Designing a minibinder for a DUF2555 domain-containing protein from Cyanophyceae

Target sequence: MSTLNDVSQESVLAMTRESVAELAKRLEQDAYDSAFDGLKDWHLLRAIAFQRPELVQNYTYLLDNEPFDEE

Starting binder sequence: SSEERLLERLHRRIMNIIANEDEDEIDDIDDLISQMSPDAISFLRFKLKRLLKELKFQGKKRKRRIVRRILRRLSQ

Predicted structure:
């Protein structure tokens, strides 16, 4: 069972433009005391992208599996 | 929880390998990787891709090679 499915619908529905911006900022800055706290925010951002994509349209660069410099 | 501890352990091991440039230790993380959920792996890849960009800006060629090797292991 995917951990993405563990994010509650209430958490996603409570998000606003402003709270998504703060979520994205935390992820970009790696502003976490533990990797697991970062993982929880990552799950939330991905759940928002699935259920309410209009809220994250400016943050798709955080969600993309871009090619990295593989050589 | 056990997933929390495994993620913290894997993350710490990865960052130490990169910081110390311990290329010989890269193969030793496969057991921990095999125990991670797909979402945890995806998150670690996200973090390392961002680190790779920062290292490219800094010109840290050996650390970049090590990060790329770890990313390839996270892709399997």
């Amino acid at each position: 069972m995917s951990t993405l499915n563990d994010v509650s619908q209430e958490s996603v529905l409570a998000m606003t433009r402003e709270s998504v911006a703060e979520l994205a900022k935390r992820l970009e800055q790696d502003a976490y005391d533990s990797a697991f706290d970062g993982l929880k925010d990552w799950h939330l951002l991905r759940a928002i992208a699935f259920q309410r994509p209009e809220l994250v349209q400016n943050y798709t660069y955080l969600l993309d599996n871009e090619p990295f410099d593989e050589e | 929880s056990s997933e929390e501890r495994l993620l913290e352990r894997l993350h710490r091991r990865i960052m130490n390998i990169i910081a110390n440039e311990d290329e010989d230790e890269i193969d030793d993380i496969d057991d921990l990787i095999s125990q991670m959920s797909p979402d945890a792996i995806s998150f670690l890849r996200f973090k390392l891709k961002r680190l790779l960009k920062e290292l490219k800006f800094q010109g840290k060629k050996r650390k970049r090679r090590i990060v790329r090797r770890i990313l390839r292991r996270l892709s399997q």

All structures and binding effects here are computed, and only experiments could confirm them.

1. What does F43L, in the binder's third helix, do to the starting design? Prediction: It greatly weakens binding. F43 lies against target A35, G38, L39 and W42, a largely nonpolar helical patch, whereas the leucine version has no reliable bound arrangement. Leucine is also hydrophobic, so the size and flat face of the ring probably matter. The starting sequence remains the working design.

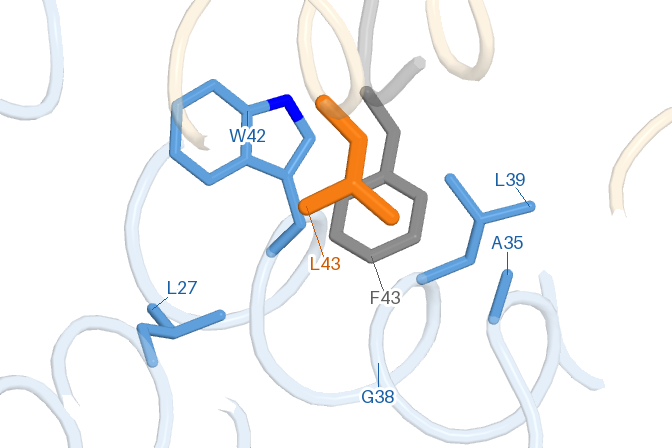
F43L beside target L27, A35, G38, L39 and W42, with the old side chain gray, the new one orange and target residues blue, as in all the close-ups. Throughout, dashed lines are the polar contacts of just the one model drawn; the description keeps to bonds found in a majority of the models.

2. How does the binder fare with E8L, D39E and R72Q together? Prediction: The set is unfavorable and is dropped. E8, in the first helix, hydrogen-bonds to target S34 and the backbone of A35 and F36; D39 forms a salt bridge with target R46; R72 only grazes the target. The candidate cannot be placed with confidence. Leucine's side chain cannot make hydrogen bonds, a plausible cost, though any of the changes could contribute.

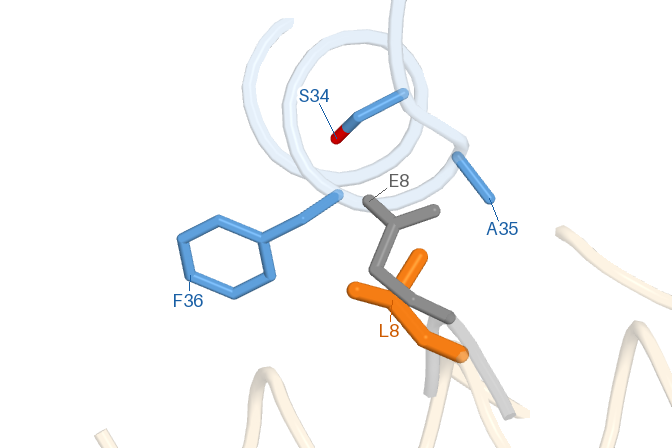
E8L with target S34, A35 and F36.

3. What follows from E8Q alone? Prediction: Binding weakens, so E8 stays. Q8 still touches target S34 but loses all of glutamate's hydrogen bonds, and binder R68 loses contact with target F68. Backbone NH groups at the start of a helix, as around target A35 and F36, welcome hydrogen-bond acceptors, and glutamine apparently fills that role poorly here.

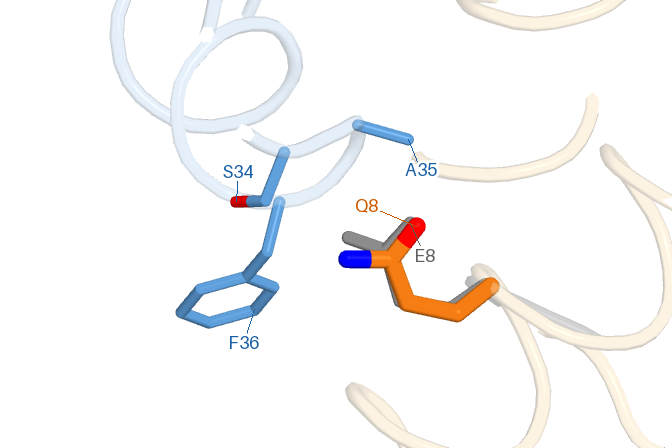
E8Q with target S34, A35 and F36.

4. What is the effect of pairing E8W with F43M? Prediction: The pair is strongly unfavorable and is set aside. No dependable complex emerges. Tryptophan puts a bulky ring where glutamate accepted hydrogen bonds, while methionine removes the ring that met target L39 and W42. Either could account for the loss.

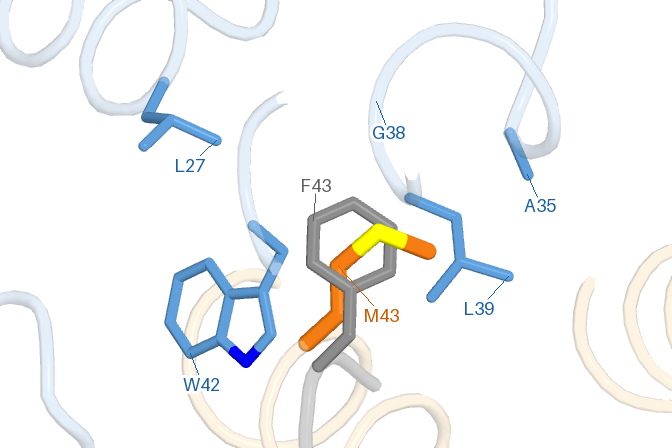
F43M with target L27, A35, G38, L39 and W42.

5. How do K49R in the third helix and R68Q in the fourth affect binding? Prediction: They leave it about the same, and neither is kept. R49 rests against target N65 and E66, giving up lysine's hydrogen bond to the E66 backbone and its contact with F68. Q68 loses arginine's hold on the target's tail, F68 through E71, including a salt bridge to D69. Binder S42 gains a hydrogen bond to target W42. The tail contacts may be worth little, or their loss may be offset.

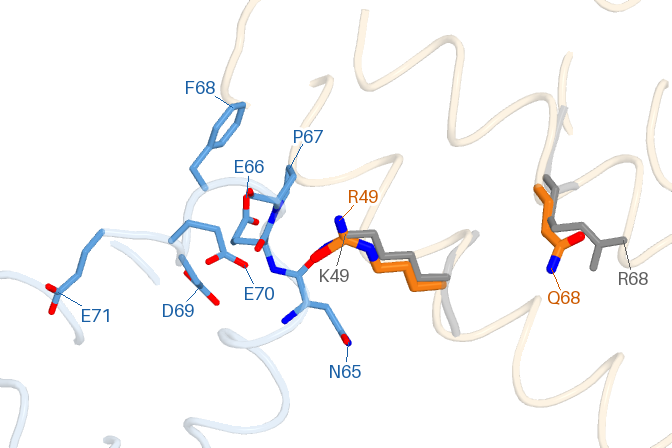
R68Q and K49R with target residues N65 through E71.

6. What does F43M do by itself? Prediction: It weakens binding, and F43 is retained. M43 still meets target G38, L39 and W42 but no longer A35, and binder F46 loses target L27. New contacts from binder D39, A40 and S42 do not compensate. A flexible chain seems to cover this patch less well than a phenyl ring.

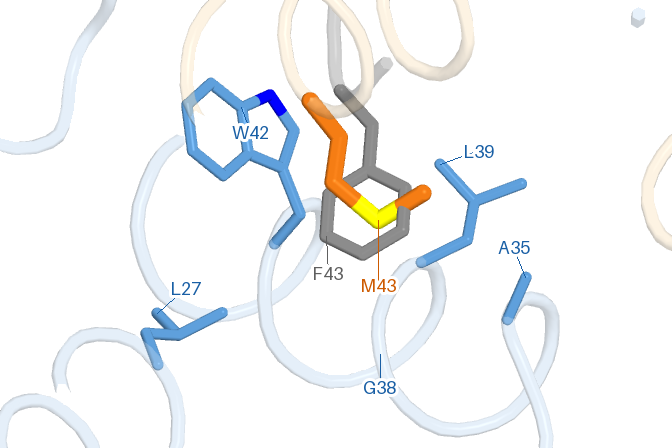
F43M with target L27, A35, G38, L39 and W42.

7. What comes of H11D, in the first helix? Prediction: This change strengthens binding and enters the working design. Both residues lie against target A35. Binder S42 gains a hydrogen bond to target W42, while L52, K53 and R68 each lose an interaction with the tail. These contacts do not clearly explain the gain, although a small acidic residue may suit the partially positive start of the target helix.

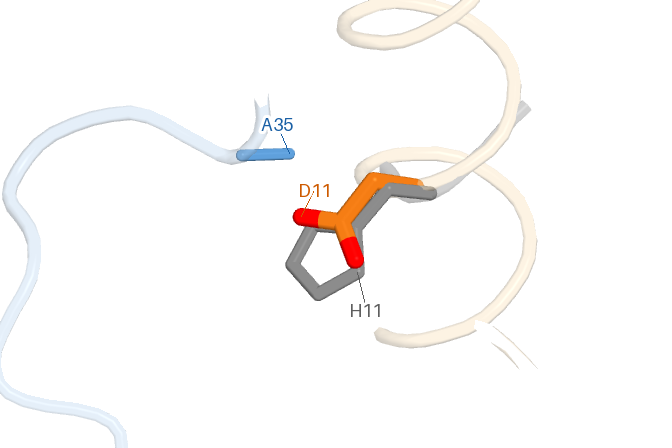
H11D with target A35.

8. How does the charge reversal E4R fare in the first helix? Prediction: Binding is essentially unchanged, so E4 remains. Both side chains touch target F36, but arginine also brings a positive charge near target K40, and binder E8 loses its contacts with target A35. Binder D39 and L52 regain contacts elsewhere. Meeting F36 appears not to require a particular charge.

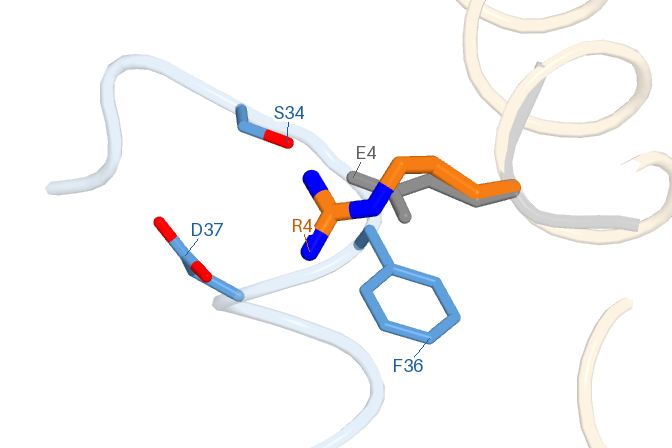
E4R with target S34, F36 and D37.

9. What happens when F43K is combined with R68E? Prediction: Binding is much weaker, and the candidate is discarded. Its position on the target is uncertain. Lysine brings charge to the nonpolar patch that F43 covered, and glutamate replaces an arginine that touched the acidic target E71. Both could be costly, but their effects cannot be separated.

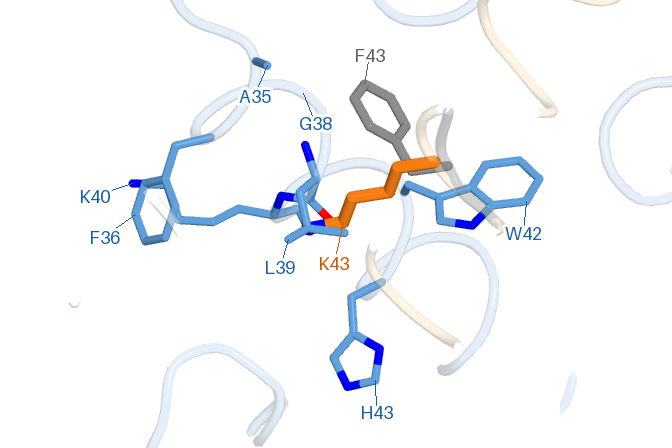
F43K laid onto the earlier design's pose, with target A35, F36, G38, L39, K40, W42 and H43.

10. What do A40K and K56S, both in the third helix, do? Prediction: The pair is roughly neutral and is not adopted. Binder K40 leans on target L39, which alanine only brushed, while S56 gives up a marginal contact with target D69. Binder R50 gains target L62, and S42 loses its hydrogen bond to target W42. These small exchanges may simply cancel.

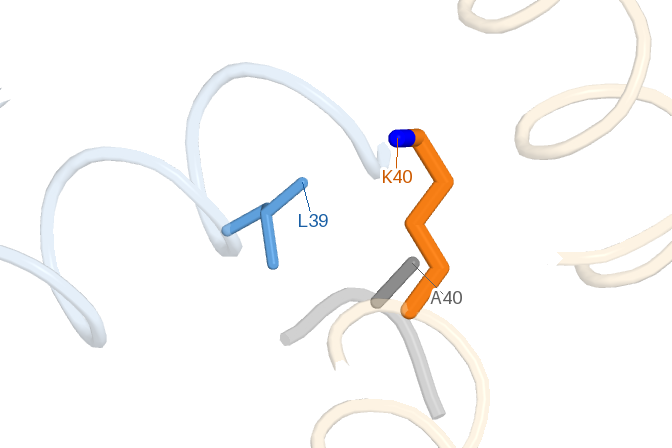
A40K with target L39.

11. What is the result of E8N together with S37P, in the loop before the third helix? Prediction: The combination is favorable, and both changes join the working design. N8 keeps the hydrogen bonds to the backbone of target A35 and F36, and still touches S34 without hydrogen-bonding to it. P37 meets target L4, where serine had no stable contact. Binder D39 loses its polar links to target H43 and R46. Asparagine holds the backbone bonds that glutamine lost, so a negative charge seems unnecessary, and proline may stiffen the loop. Neither change can be credited alone.

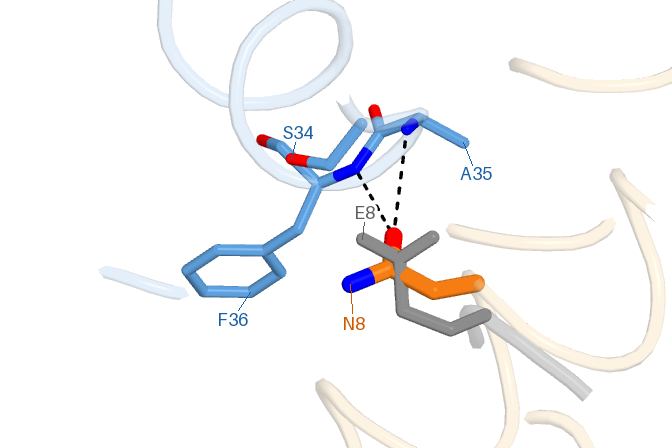
E8N with target S34, A35 and F36.

12. How does R45K, in the third helix, affect binding? Prediction: It makes little difference, and R45 stays. Arginine has no lasting contact with the target, and lysine only skims target N65. The charge is preserved at a position that seems peripheral.

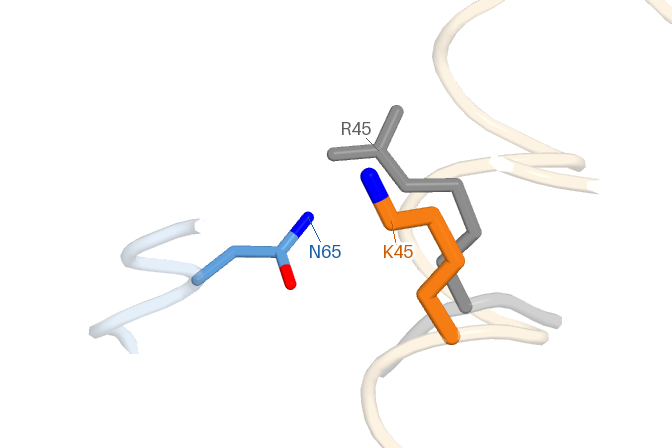
R45K with target N65.

13. How does a candidate carrying E4M, L7G and F43P fare? Prediction: It is highly unfavorable and goes no further. No trustworthy bound structure results. Glycine removes the leucine that covered target A35, F36 and L39, and proline removes the ring on G38, L39 and W42. Both also tend to disrupt helices, so the binder's fold may suffer. The effect of replacing E4, beside target F36, is hidden among these.

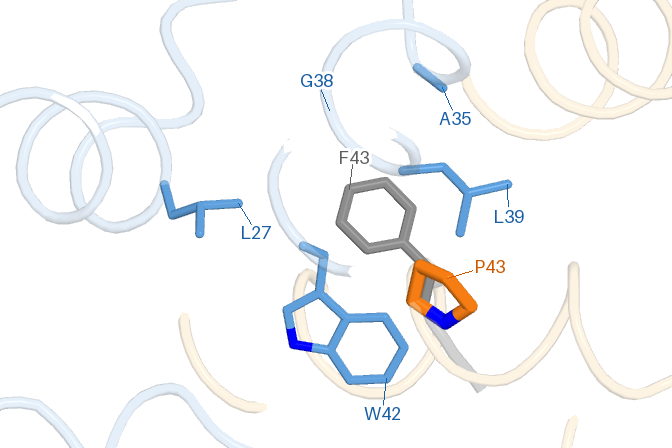
F43P laid onto the earlier design's pose, with target L27, A35, G38, L39 and W42.

14. What follows from D11E, A40Q and F43H? Prediction: Binding weakens sharply, so none is carried forward. The binder has no well-defined placement. Glutamate lengthens the side chain at target A35, glutamine adds bulk near target L4, and histidine offers a smaller, more polar ring to L39 and W42. The earlier results make F43H a likely contributor, without isolating it.

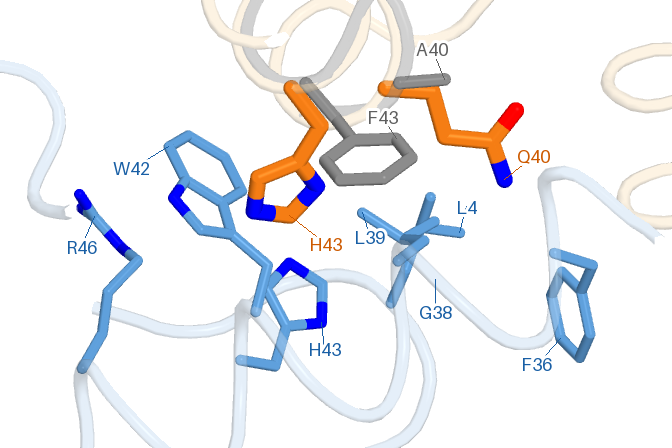
F43H and A40Q laid onto the earlier design's pose, with target L4, F36, G38, L39, W42, H43 and R46.

15. What do D39T, F43V and R72M do together? Prediction: They weaken binding severely and are dropped. Binder D39 hydrogen-bonds to target T3 and touches L4 and H43, while R72 has no regular partner. The candidate's binding arrangement is unresolved. Valine is probably too short to replace F43, and both it and threonine branch near the backbone, which helices tolerate poorly.

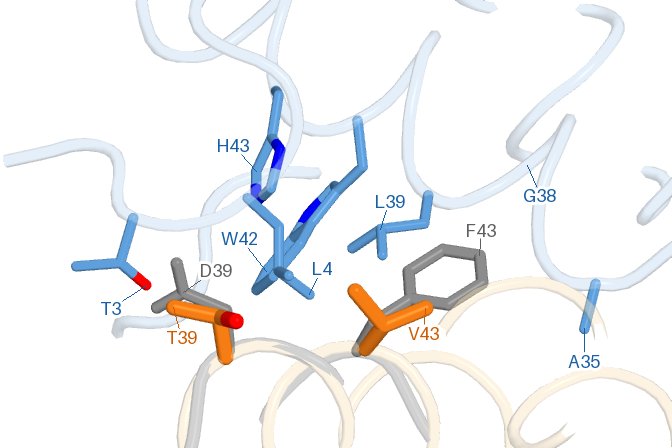
D39T and F43V laid onto the earlier design's pose, with target T3, L4, A35, G38, L39, W42 and H43.

16. What is the effect of D11N, F43H and R68E? Prediction: The trio is very unfavorable, and the working design stands. N11 still touches target A35, and the new histidine meets G38, L39 and W42 as phenylalanine did. Binder E68 loses target F68 and E71, though binder K56 gains a salt bridge to E71. Contacts alone hardly explain so large a loss. A polar ring on a nonpolar patch, repulsion from the acidic tail and the lost charge at position 11 are all possible causes.

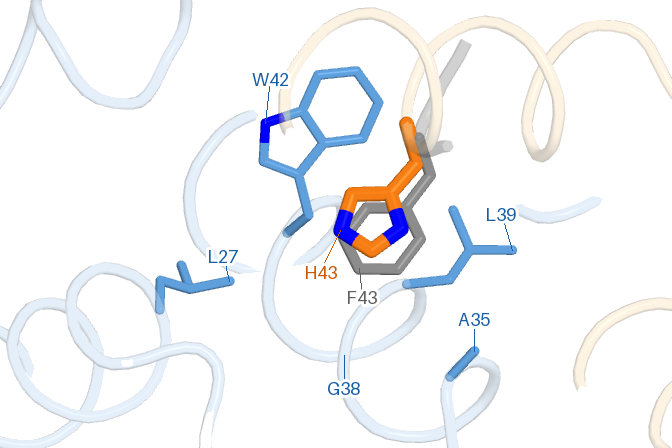
F43H with target L27, A35, G38, L39 and W42.

17. What does reversing a third-helix charge with E54K do? Prediction: Binding stays much as it was, and E54 is kept. Neither residue engages the target, although binder L52 loses contact with target F68. Extra positive charge here seems too remote to benefit from the target's acidic residues.

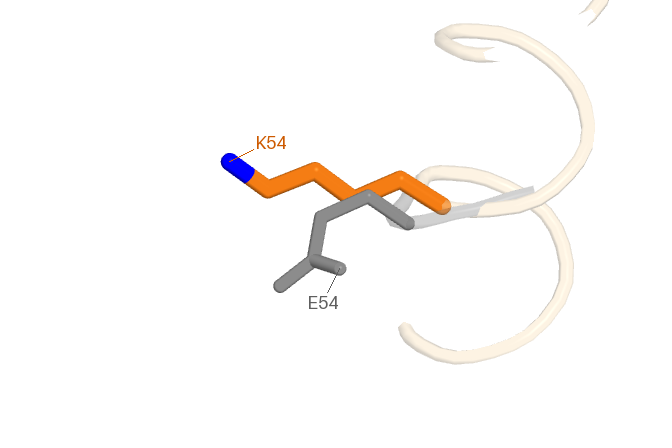
E54K, with no target residue close enough to be drawn.

18. How do L7H, L52Y and R68L fare as a set? Prediction: They have no clear net effect and are not taken up. H7 touches target A35, F36 and L39, just as leucine did. Y52 keeps target F68 and adds E70, while binder L68 gives up F68 and E71 and only grazes E70. Binder K49 loses its backbone hydrogen bond to target E66, and E4 gains a hydrogen bond to target S34 but nears the like charge of D37. These positions may be tolerant, or gains may mask losses.

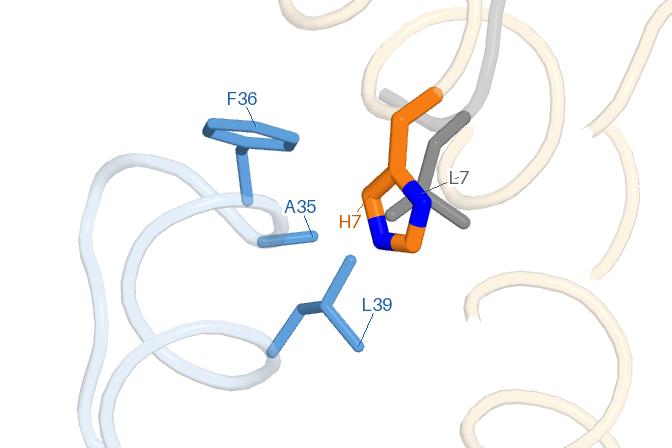
L7H with target A35, F36 and L39.

19. What comes of E3R in the first helix with S42D and R50L in the third? Prediction: Together they strengthen binding, and all three enter the working design. R3 rests on target L4, which glutamate scarcely reached, and D42 stays against target W42. L50 keeps target L62 but gives up arginine's contact with E28. Binder F46 regains target L27, and D39 hydrogen-bonds to target H43. Leucine may complete a nonpolar cluster with F46 around target L27 and L62, though no change is tested alone.

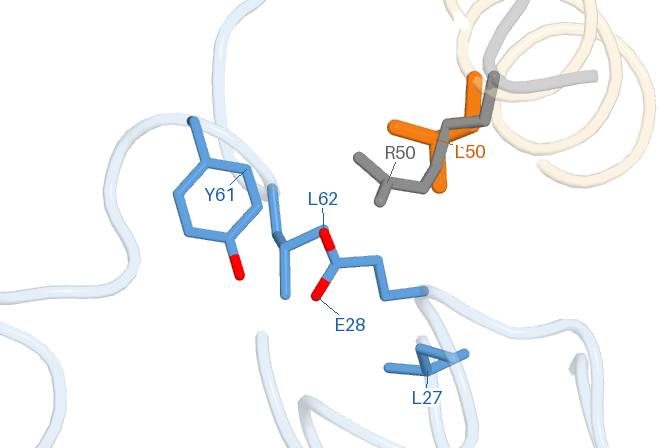
R50L with target L27, E28, Y61 and L62.

Candidate 19 is the best design overall. It carries E3R, E8N, H11D, S37P, S42D and R50L, has a confidently modelled interface, and is predicted to bind far more strongly than the starting design.

Final binder sequence: SSRERLLNRLDRRIMNIIANEDEDEIDDIDDLISQMPPDAIDFLRFKLKLLLKELKFQGKKRKRRIVRRILRRLSQ

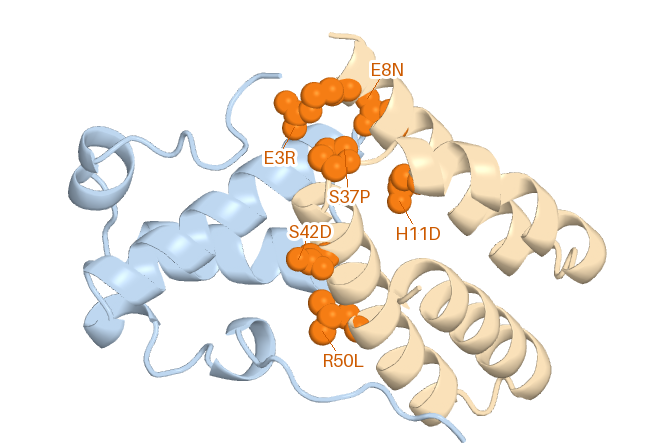
The whole final complex, with the target pale blue, the binder pale orange and the side chains that differ from the start as orange spheres.

The predictions favor a binder that covers the target's nonpolar helical surface. The clearest preference is phenylalanine at binder position 43, against target G38, L39 and W42. Leucine and methionine are each unfavorable there, as is every combination that replaces it. Beside it, binder F46, never varied, spans target L27, W42 and L62, and L50 adds nonpolar contact with L62. Binder L7 covers target A35, F36 and L39, although histidine is tolerated in one combination.

At the start of that target helix, the predictions favor short polar side chains: aspartate at binder position 11, beside A35, and asparagine at position 8, hydrogen-bonded to the A35 and F36 backbone. The asparagine's support comes from its pairing with P37. R3 on target L4 and D42 on target W42 are likewise supported only as part of a set.

Around the edge, binder D39 hydrogen-bonds to target H43, and K47, K53 and K56 pair with target D30, E66 and D69. Binder K49, L52, L71 and R72 surround target F68, while R68 meets the acidic tail. Changes tried along this tail without disturbing F43 at the core, such as those at positions 49, 52 and 56, are close to neutral. The main things to avoid are a smaller, polar or charged replacement for F43, glutamine or a large nonpolar residue at position 8, and, probably, helix breakers within the contacting helices.